Mutating a minibinder against an EthD domain-containing protein

Target, an EthD domain-containing protein from Mycosphaerellales: MPPPTYTLTILYPAGTTFNMPYYLSTHMPLAEKHWKPYGAQSWKVVQLPHDAPYCVQATVKWGSREEFLKALAGPEVEEIKGDVKNFSDREPIMLVGEVVGSSS

Starting binder: SSSAFGFSEDEEILLRAMRAFFKTGPKSPRSFREVLKILKEIAKRPSRDARDLLYIAVDILLDHSEGVSEEDKREVEEVRESLQ

Here is the predicted structure of the unmutated complex.
């Protein structure tokens, strides 16, 4: 049986000065380019309501925890992390976990 | 950093070591030996959570072992064997 998929969730705090056009047109494609060879599969970005504790949520689906860990150990992550200052004045919070159930 | 993911201290050390290895150049036998020392230390008492990264780090070192002494390669293999 294949290993469970793995989800990276990225949350930017409420009050962040956030450049959504840059994020969608530049940052997420940059991350996809670097992470796809490691097993990143898809991403989604949600603009959260202004009264929520976070303003932006992104999710990245990975084929497995092992693939995710290899991506983090690789050299490409430094460029991705270094790009955050170009669209956000705050560091994100990151959550990770195995998918233990889904409708698809 | 890596601590935002809830990684253990050993996992954070391994991730930083591997990123530094790539930054300073995987063609350096000195960089290889520096990472190998870290792997050997962590592998003495590997936490359950660190085992995956230890295996990953071993694979990365072996994939970048061109020009590295046979003794250093053997030591990496010994770390892998010790994790079983």

All structures and outcomes here are model-based predictions, and none has been tested experimentally.

Round 1. What is your call on D52E in the binder's third helix: keep, cut, or indifferent? Prediction: Indifferent; binding is flat. Both acids form a salt bridge with target R65. The longer glutamate also reaches target L69 and hydrogen-bonds to the backbone of E66, but nearing E66's negative charge may cancel that gain. The starting binder remains the best design so far.

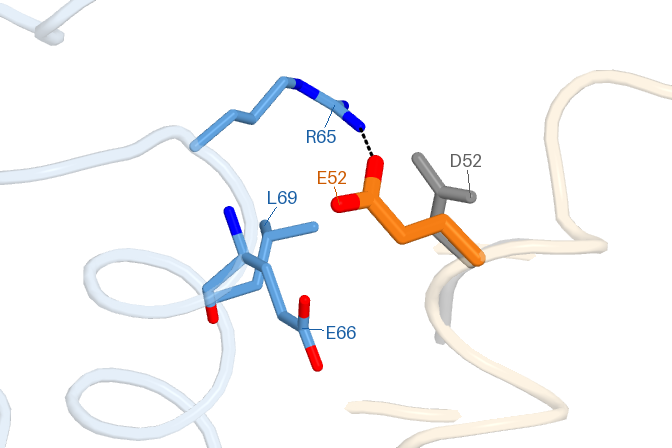
D52E beside target R65, E66 and L69, with the old side chain gray, the new one orange and target residues blue. Throughout, dashed lines are the polar contacts of just the one model drawn; a bond that most other predictions lack is treated as absent in the text.

Round 2. What does I56H, in the third helix, do to affinity for the target? Prediction: Lowers it sharply. Isoleucine rests against target L69 and K70, whereas histidine yields no reliable bound structure. A polar ring probably fits this greasy spot poorly, so I56 stays.

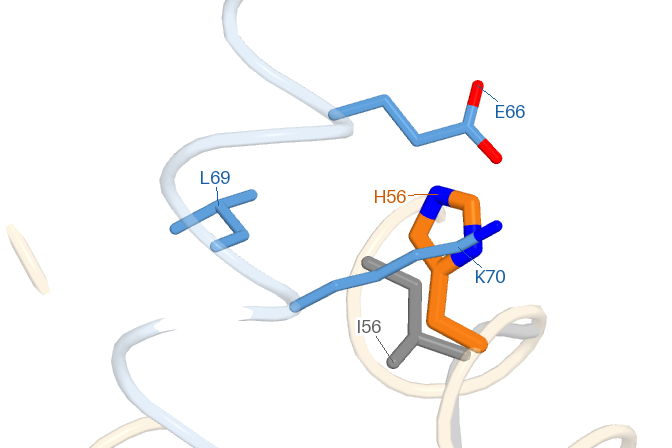
I56H with target E66, L69 and K70.

Round 3. Does M18Y, in the first helix, favour or disfavour binding? Prediction: It strongly disfavours binding. Methionine lies against target A73, and with tyrosine the model cannot place the binder convincingly. The rigid ring may be too bulky for a space that a flexible chain can fill. M18 stays.

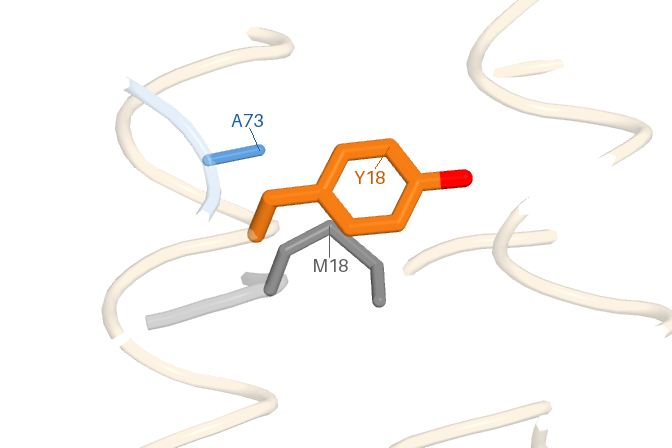
M18Y with target A73.

Round 4. In what direction, if any, would I56Q move binding? Prediction: Steeply downward. As with histidine, no dependable complex emerges. A polar amide presumably cannot replace isoleucine's hydrophobic contact with target L69 and the stem of K70, and the mutation is dropped.

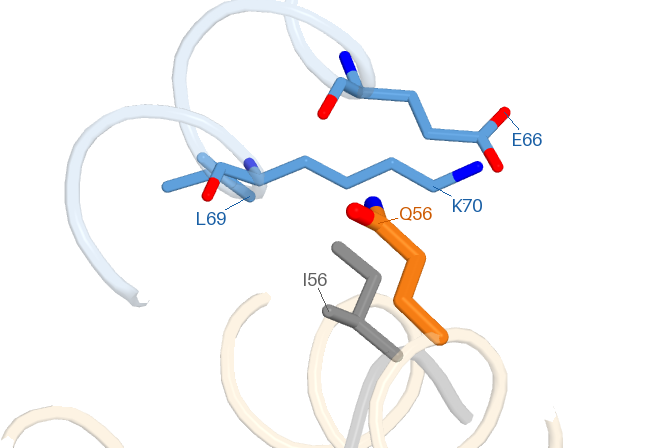
I56Q with target E66, L69 and K70.

Round 5. Keep, cut, or indifferent: A4W with H64N, both in binder loops? Prediction: Keep; binding improves. Alanine only grazes target M94, while tryptophan spreads over K81, V84, P92 and M94 and hydrogen-bonds to E91. Position 64 makes no lasting target contact either way. Binder R19 also gains contact with target E78, and binder K23 forms a salt bridge to it. Tryptophan is the likelier cause, though this round cannot separate the mutations. Both enter the best design so far.

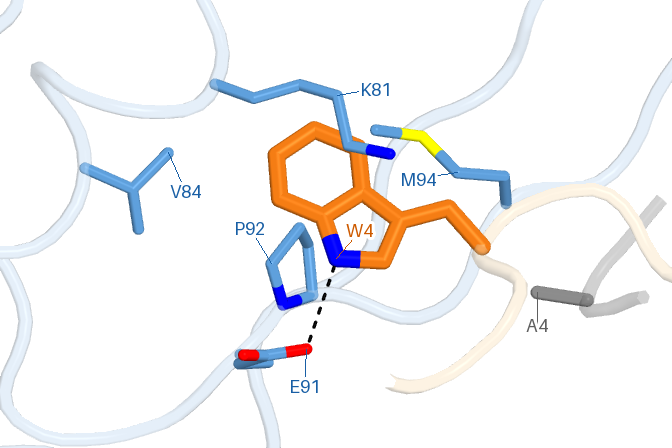
A4W with target K81, V84, E91, P92 and M94.

Round 6. What does F22Q, in the first helix, do to affinity? Prediction: Raises it. Phenylalanine lies over target G74 and P75. Glutamine still touches P75 and adds a hydrogen bond to the backbone of A73, while binder R19 settles against A73 and P75. Exposed backbone here seems to suit a polar partner. Q22 is carried forward.

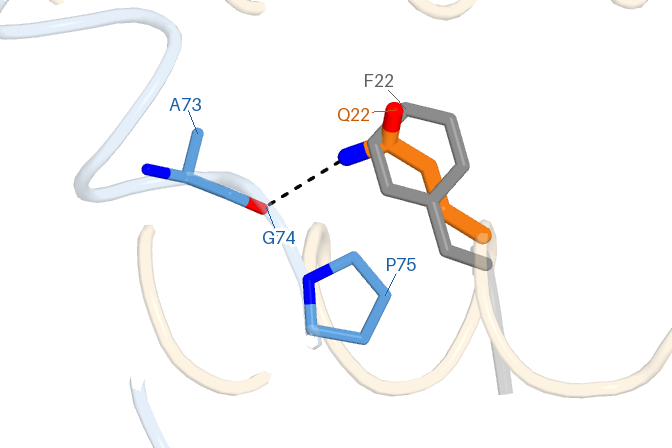
F22Q with target A73, G74 and P75.

Round 7. Does I56L favour or disfavour binding? Prediction: It disfavours binding. Leucine still meets target L69 and K70, and binder D59 even escapes the repulsion of target E66, so the contacts do not explain the loss. Perhaps branching next to the backbone gives isoleucine a better fit. I56 stays.

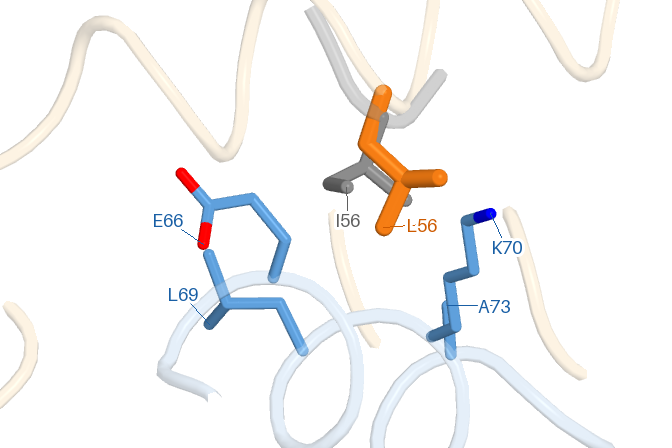
I56L with target E66, L69, K70 and A73.

Round 8. Which way, if any, would the loop mutation P26K move binding? Prediction: Upward. Neither proline nor lysine touches the target consistently, so the contacts offer no explanation. Altered loop flexibility or overall charge is only a guess. K26 joins the best design so far.

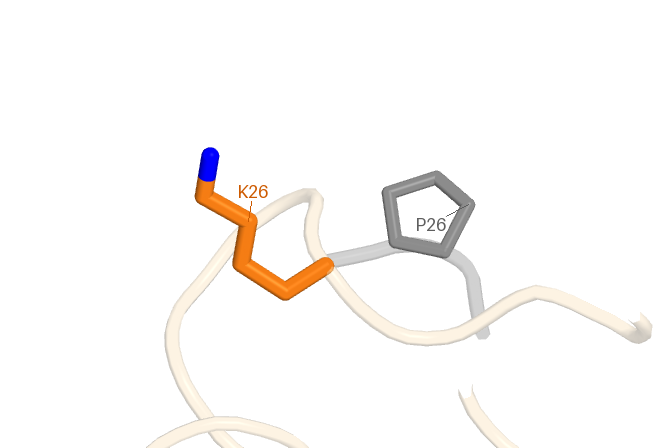
P26K, with no target residue near enough to draw.

Round 9. What is your call on L53D in the third helix: keep, cut, or indifferent? Prediction: Cut; binding worsens. Leucine leans on target L69, which aspartate hardly reaches. A short, charged side chain is probably a poor cover for that hydrophobic surface.

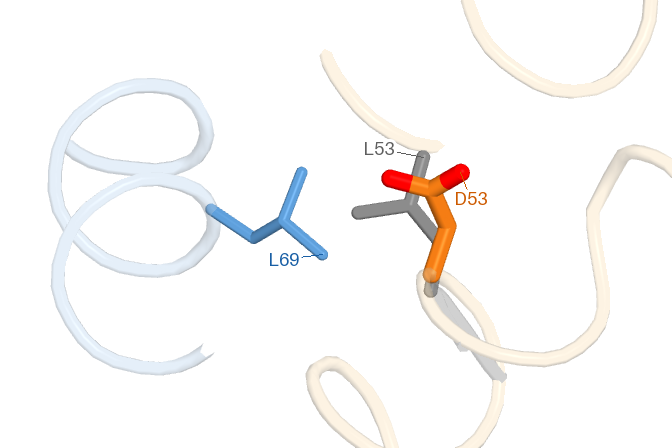
L53D with target L69.

Round 10. What does R19K, in the first helix, do to affinity? Prediction: Nothing meaningful; affinity holds steady. Both long side chains run along target A73, G74, P75, V77 and E78. Lysine loses the hydrogen bond to the target's L72 backbone and nears the positive K81. It forms a salt bridge with E78, but binder K23 loses its own. These changes appear to balance, and R19 stays.

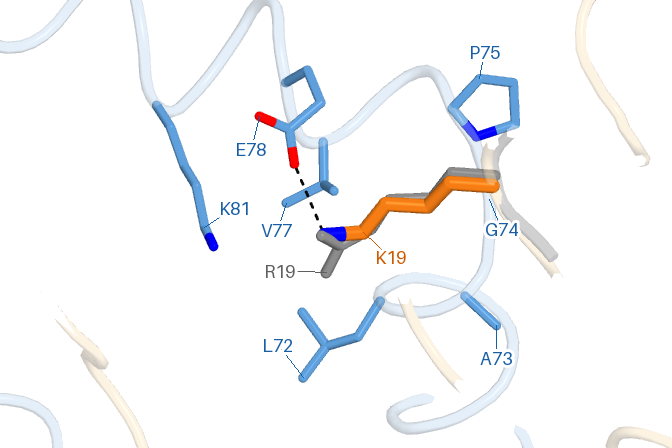
R19K with target L72, A73, G74, P75, V77, E78 and K81.

Round 11. Does S2D, near the binder's N-terminus, favour or disfavour binding? Prediction: It does neither. Serine just brushes target K81 and E91. Aspartate forms a salt bridge with K81, and the backbone of binder S1 hydrogen-bonds to that lysine too. Such bonds may be worth little on a mobile, exposed tail. S2 stays.

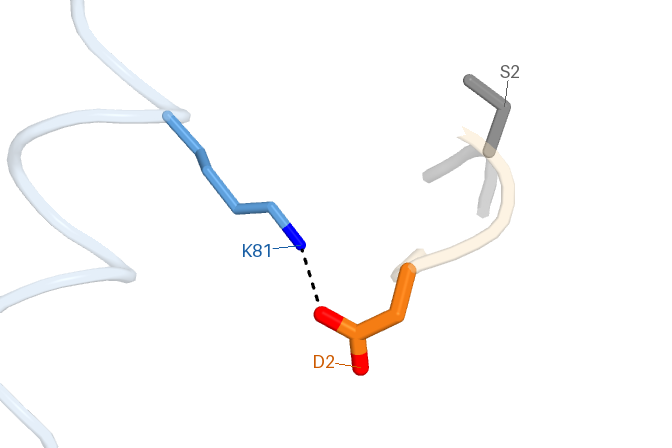
S2D with target K81.

Round 12. In what direction, if any, would F5Y, in the N-terminal loop, move binding? Prediction: Downward. Phenylalanine nestles among target L8, F68, L72, M94 and V96. Tyrosine instead lies against I93 and L95, with its backbone bonded to M94's. Binder W4 shifts to target L8 and L72, giving up K81, V84 and its bond to E91. The hydrophobic pocket seems to reject the hydroxyl, rearranging the loop. F5 stays.

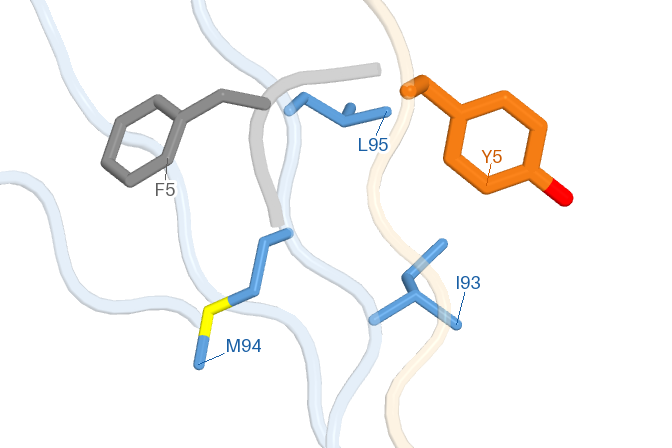
F5Y with target I93, M94 and L95.

Round 13. Keep, cut, or indifferent: Y55K with I56V, both in the third helix? Prediction: Indifferent; binding is flat. Position 55 has no persistent target contact before or after. Valine holds target L69 and K70 but no longer reaches E66, and binder L53 slips off L69. The pair seems to preserve the essential packing, but neither mutation is adopted.

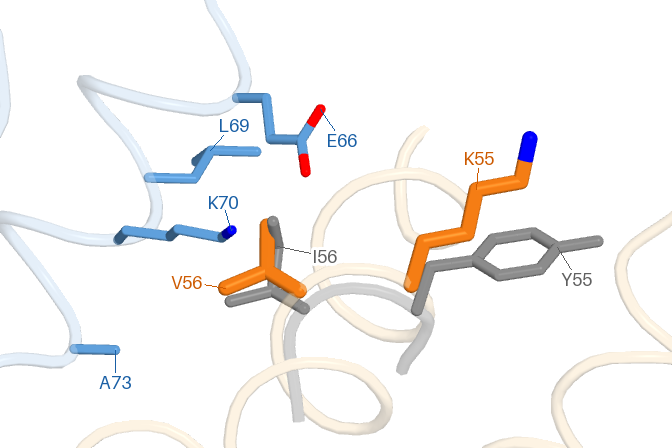
I56V and Y55K with target E66, L69, K70 and A73.

Round 14. What does R19I together with I56Q do to affinity? Prediction: Lowers it sharply. No credible bound arrangement remains to replace the binder's R19 contacts along target L72 to E78, or its I56 contacts with E66, L69 and K70. I56Q alone was similarly damaging in round 4, so the effect of R19I is unknown. Both are dropped.

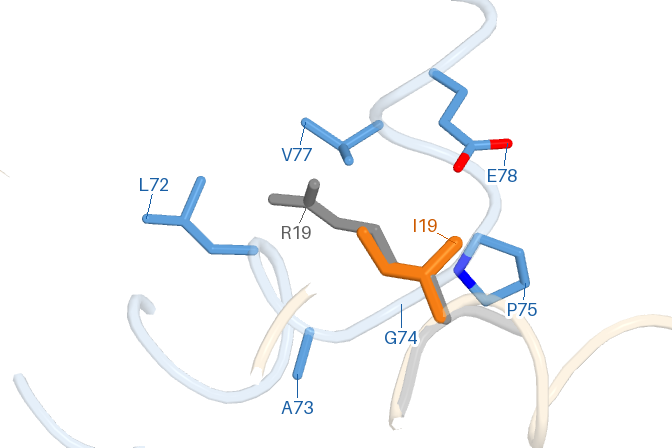
R19I with target L72, A73, G74, P75, V77 and E78.

Round 15. Does W4F favour or disfavour binding? Prediction: It disfavours binding. Phenylalanine keeps target M94 but loses K81, V84 and P92, and it has no ring NH to offer E91. Farther away, binder L53 leaves target L69, and binder D59 loses a salt bridge to target K70. Tryptophan's breadth and hydrogen bond both appear useful, so W4 stays.

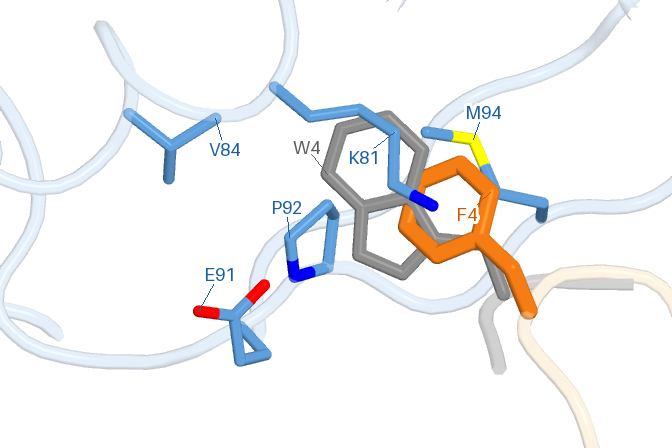
W4F with target K81, V84, E91, P92 and M94.

Round 16. Which way, if any, would W4D with I56R move binding? Prediction: Steeply downward. Aspartate gives up tryptophan's patch and only skims target M94. Arginine abandons target L69 and puts its positive charge beside K70. Binder F7, M18 and R19 also lose contacts at target L72 and A73, and a new backbone hydrogen bond from binder D49 to target R65 does not compensate. Either mutation could be responsible, and both are dropped.

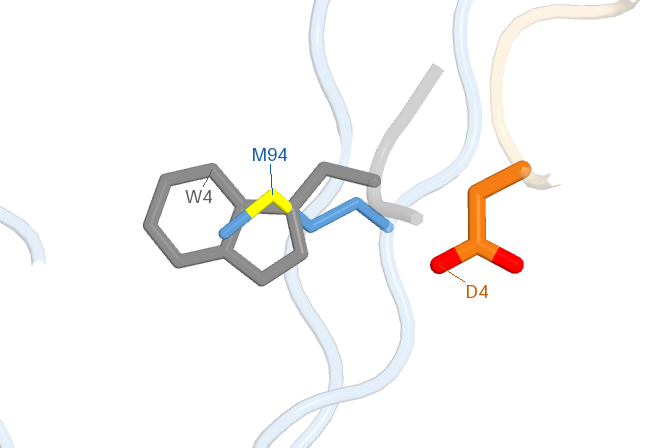
W4D with target M94.

Round 17. What is your call on F5G: keep, cut, or indifferent? Prediction: Cut; binding worsens. Glycine has no side chain to fill phenylalanine's pocket and scarcely meets target M94 and V96. Binder W4 moves to target L8, W35 and L72, losing V84, E91 and P92. As with tyrosine, it seems to fill the vacancy at the expense of its own site.

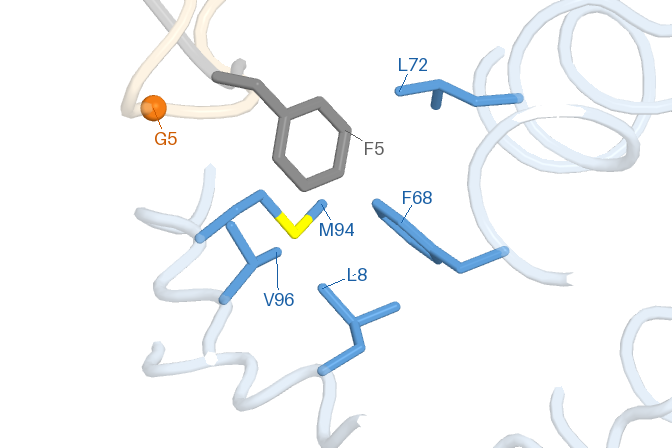
F5G with target L8, F68, L72, M94 and V96.

Round 18. What does R19G do to affinity? Prediction: Lowers it. The backbone hydrogen bond to target A73 survives, but the bond to L72 and the packing from A73 to E78 vanish. Binder K23, L53 and D59 also lose their links to target E78, L69 and K70, respectively. Since lysine is tolerated, a long side chain probably matters, and glycine may also loosen the helix. R19 stays.

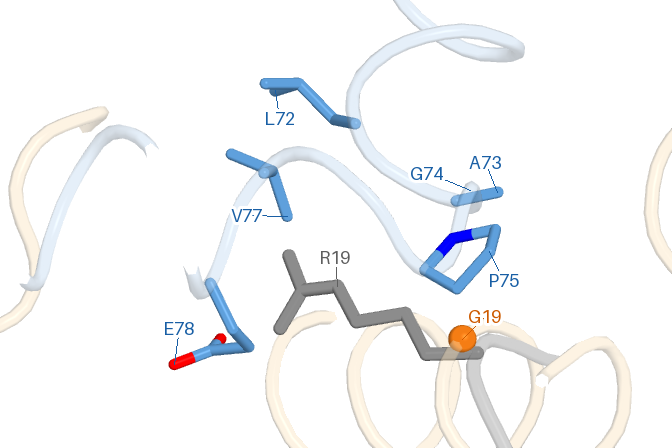
R19G with target L72, A73, G74, P75, V77 and E78.

Round 19. Does I56V on its own favour or disfavour binding? Prediction: It does neither. Valine gives up target E66 but retains L69 and K70. Like isoleucine, and unlike leucine, it branches next to the backbone, which may be the shape this site prefers. I56 stays.

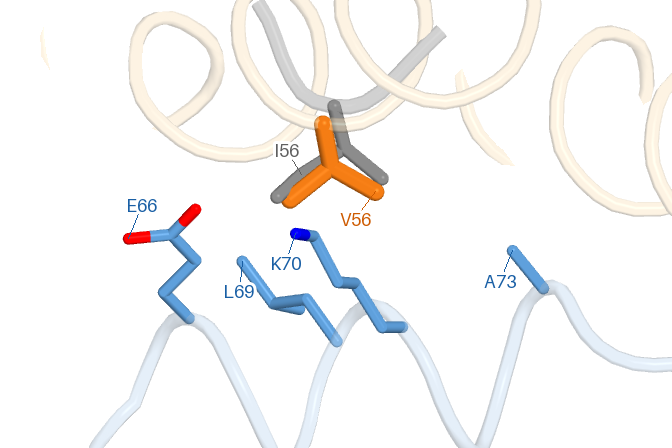
I56V with target E66, L69, K70 and A73.

The best design overall carries A4W, F22Q, P26K and H64N, and is predicted to bind far better than the starting binder.

Final binder: SSSWFGFSEDEEILLRAMRAFQKTGKKSPRSFREVLKILKEIAKRPSRDARDLLYIAVDILLDNSEGVSEEDKREVEEVRESLQ

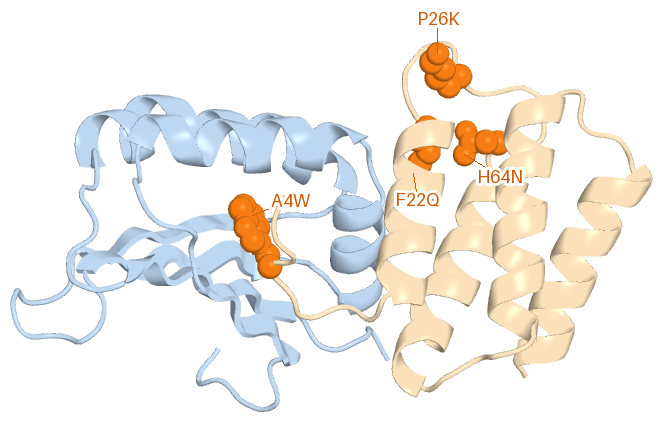
The final complex, with the target pale blue, the binder pale orange and side chains that differ from the start as orange spheres.

For this target, the predictions favour neighbouring aromatics in the binder's N-terminal loop: phenylalanine at 5 in the pocket of target L8, F68, L72, M94 and V96, and tryptophan at 4, covering K81, V84, P92 and M94 while bonding to E91. In the first helix, they favour methionine over tyrosine at 18, arginine or lysine at 19 along target A73 to E78, and glutamine at 22 to bond with the A73 backbone. Binder F7 and L15 also cover target L72, though neither was varied.

In the third helix, the predictions favour an acid at 52 facing target R65, leucine at 53 against L69, and isoleucine or valine at 56 against L69 and K70. Lysine at 26 is favoured for reasons the contacts do not reveal. They argue against polar residues or leucine at 56, aspartate at 53, a smaller ring at 4, tyrosine or glycine at 5, and glycine at 19. An extra salt bridge from the binder's tail brings no predicted gain.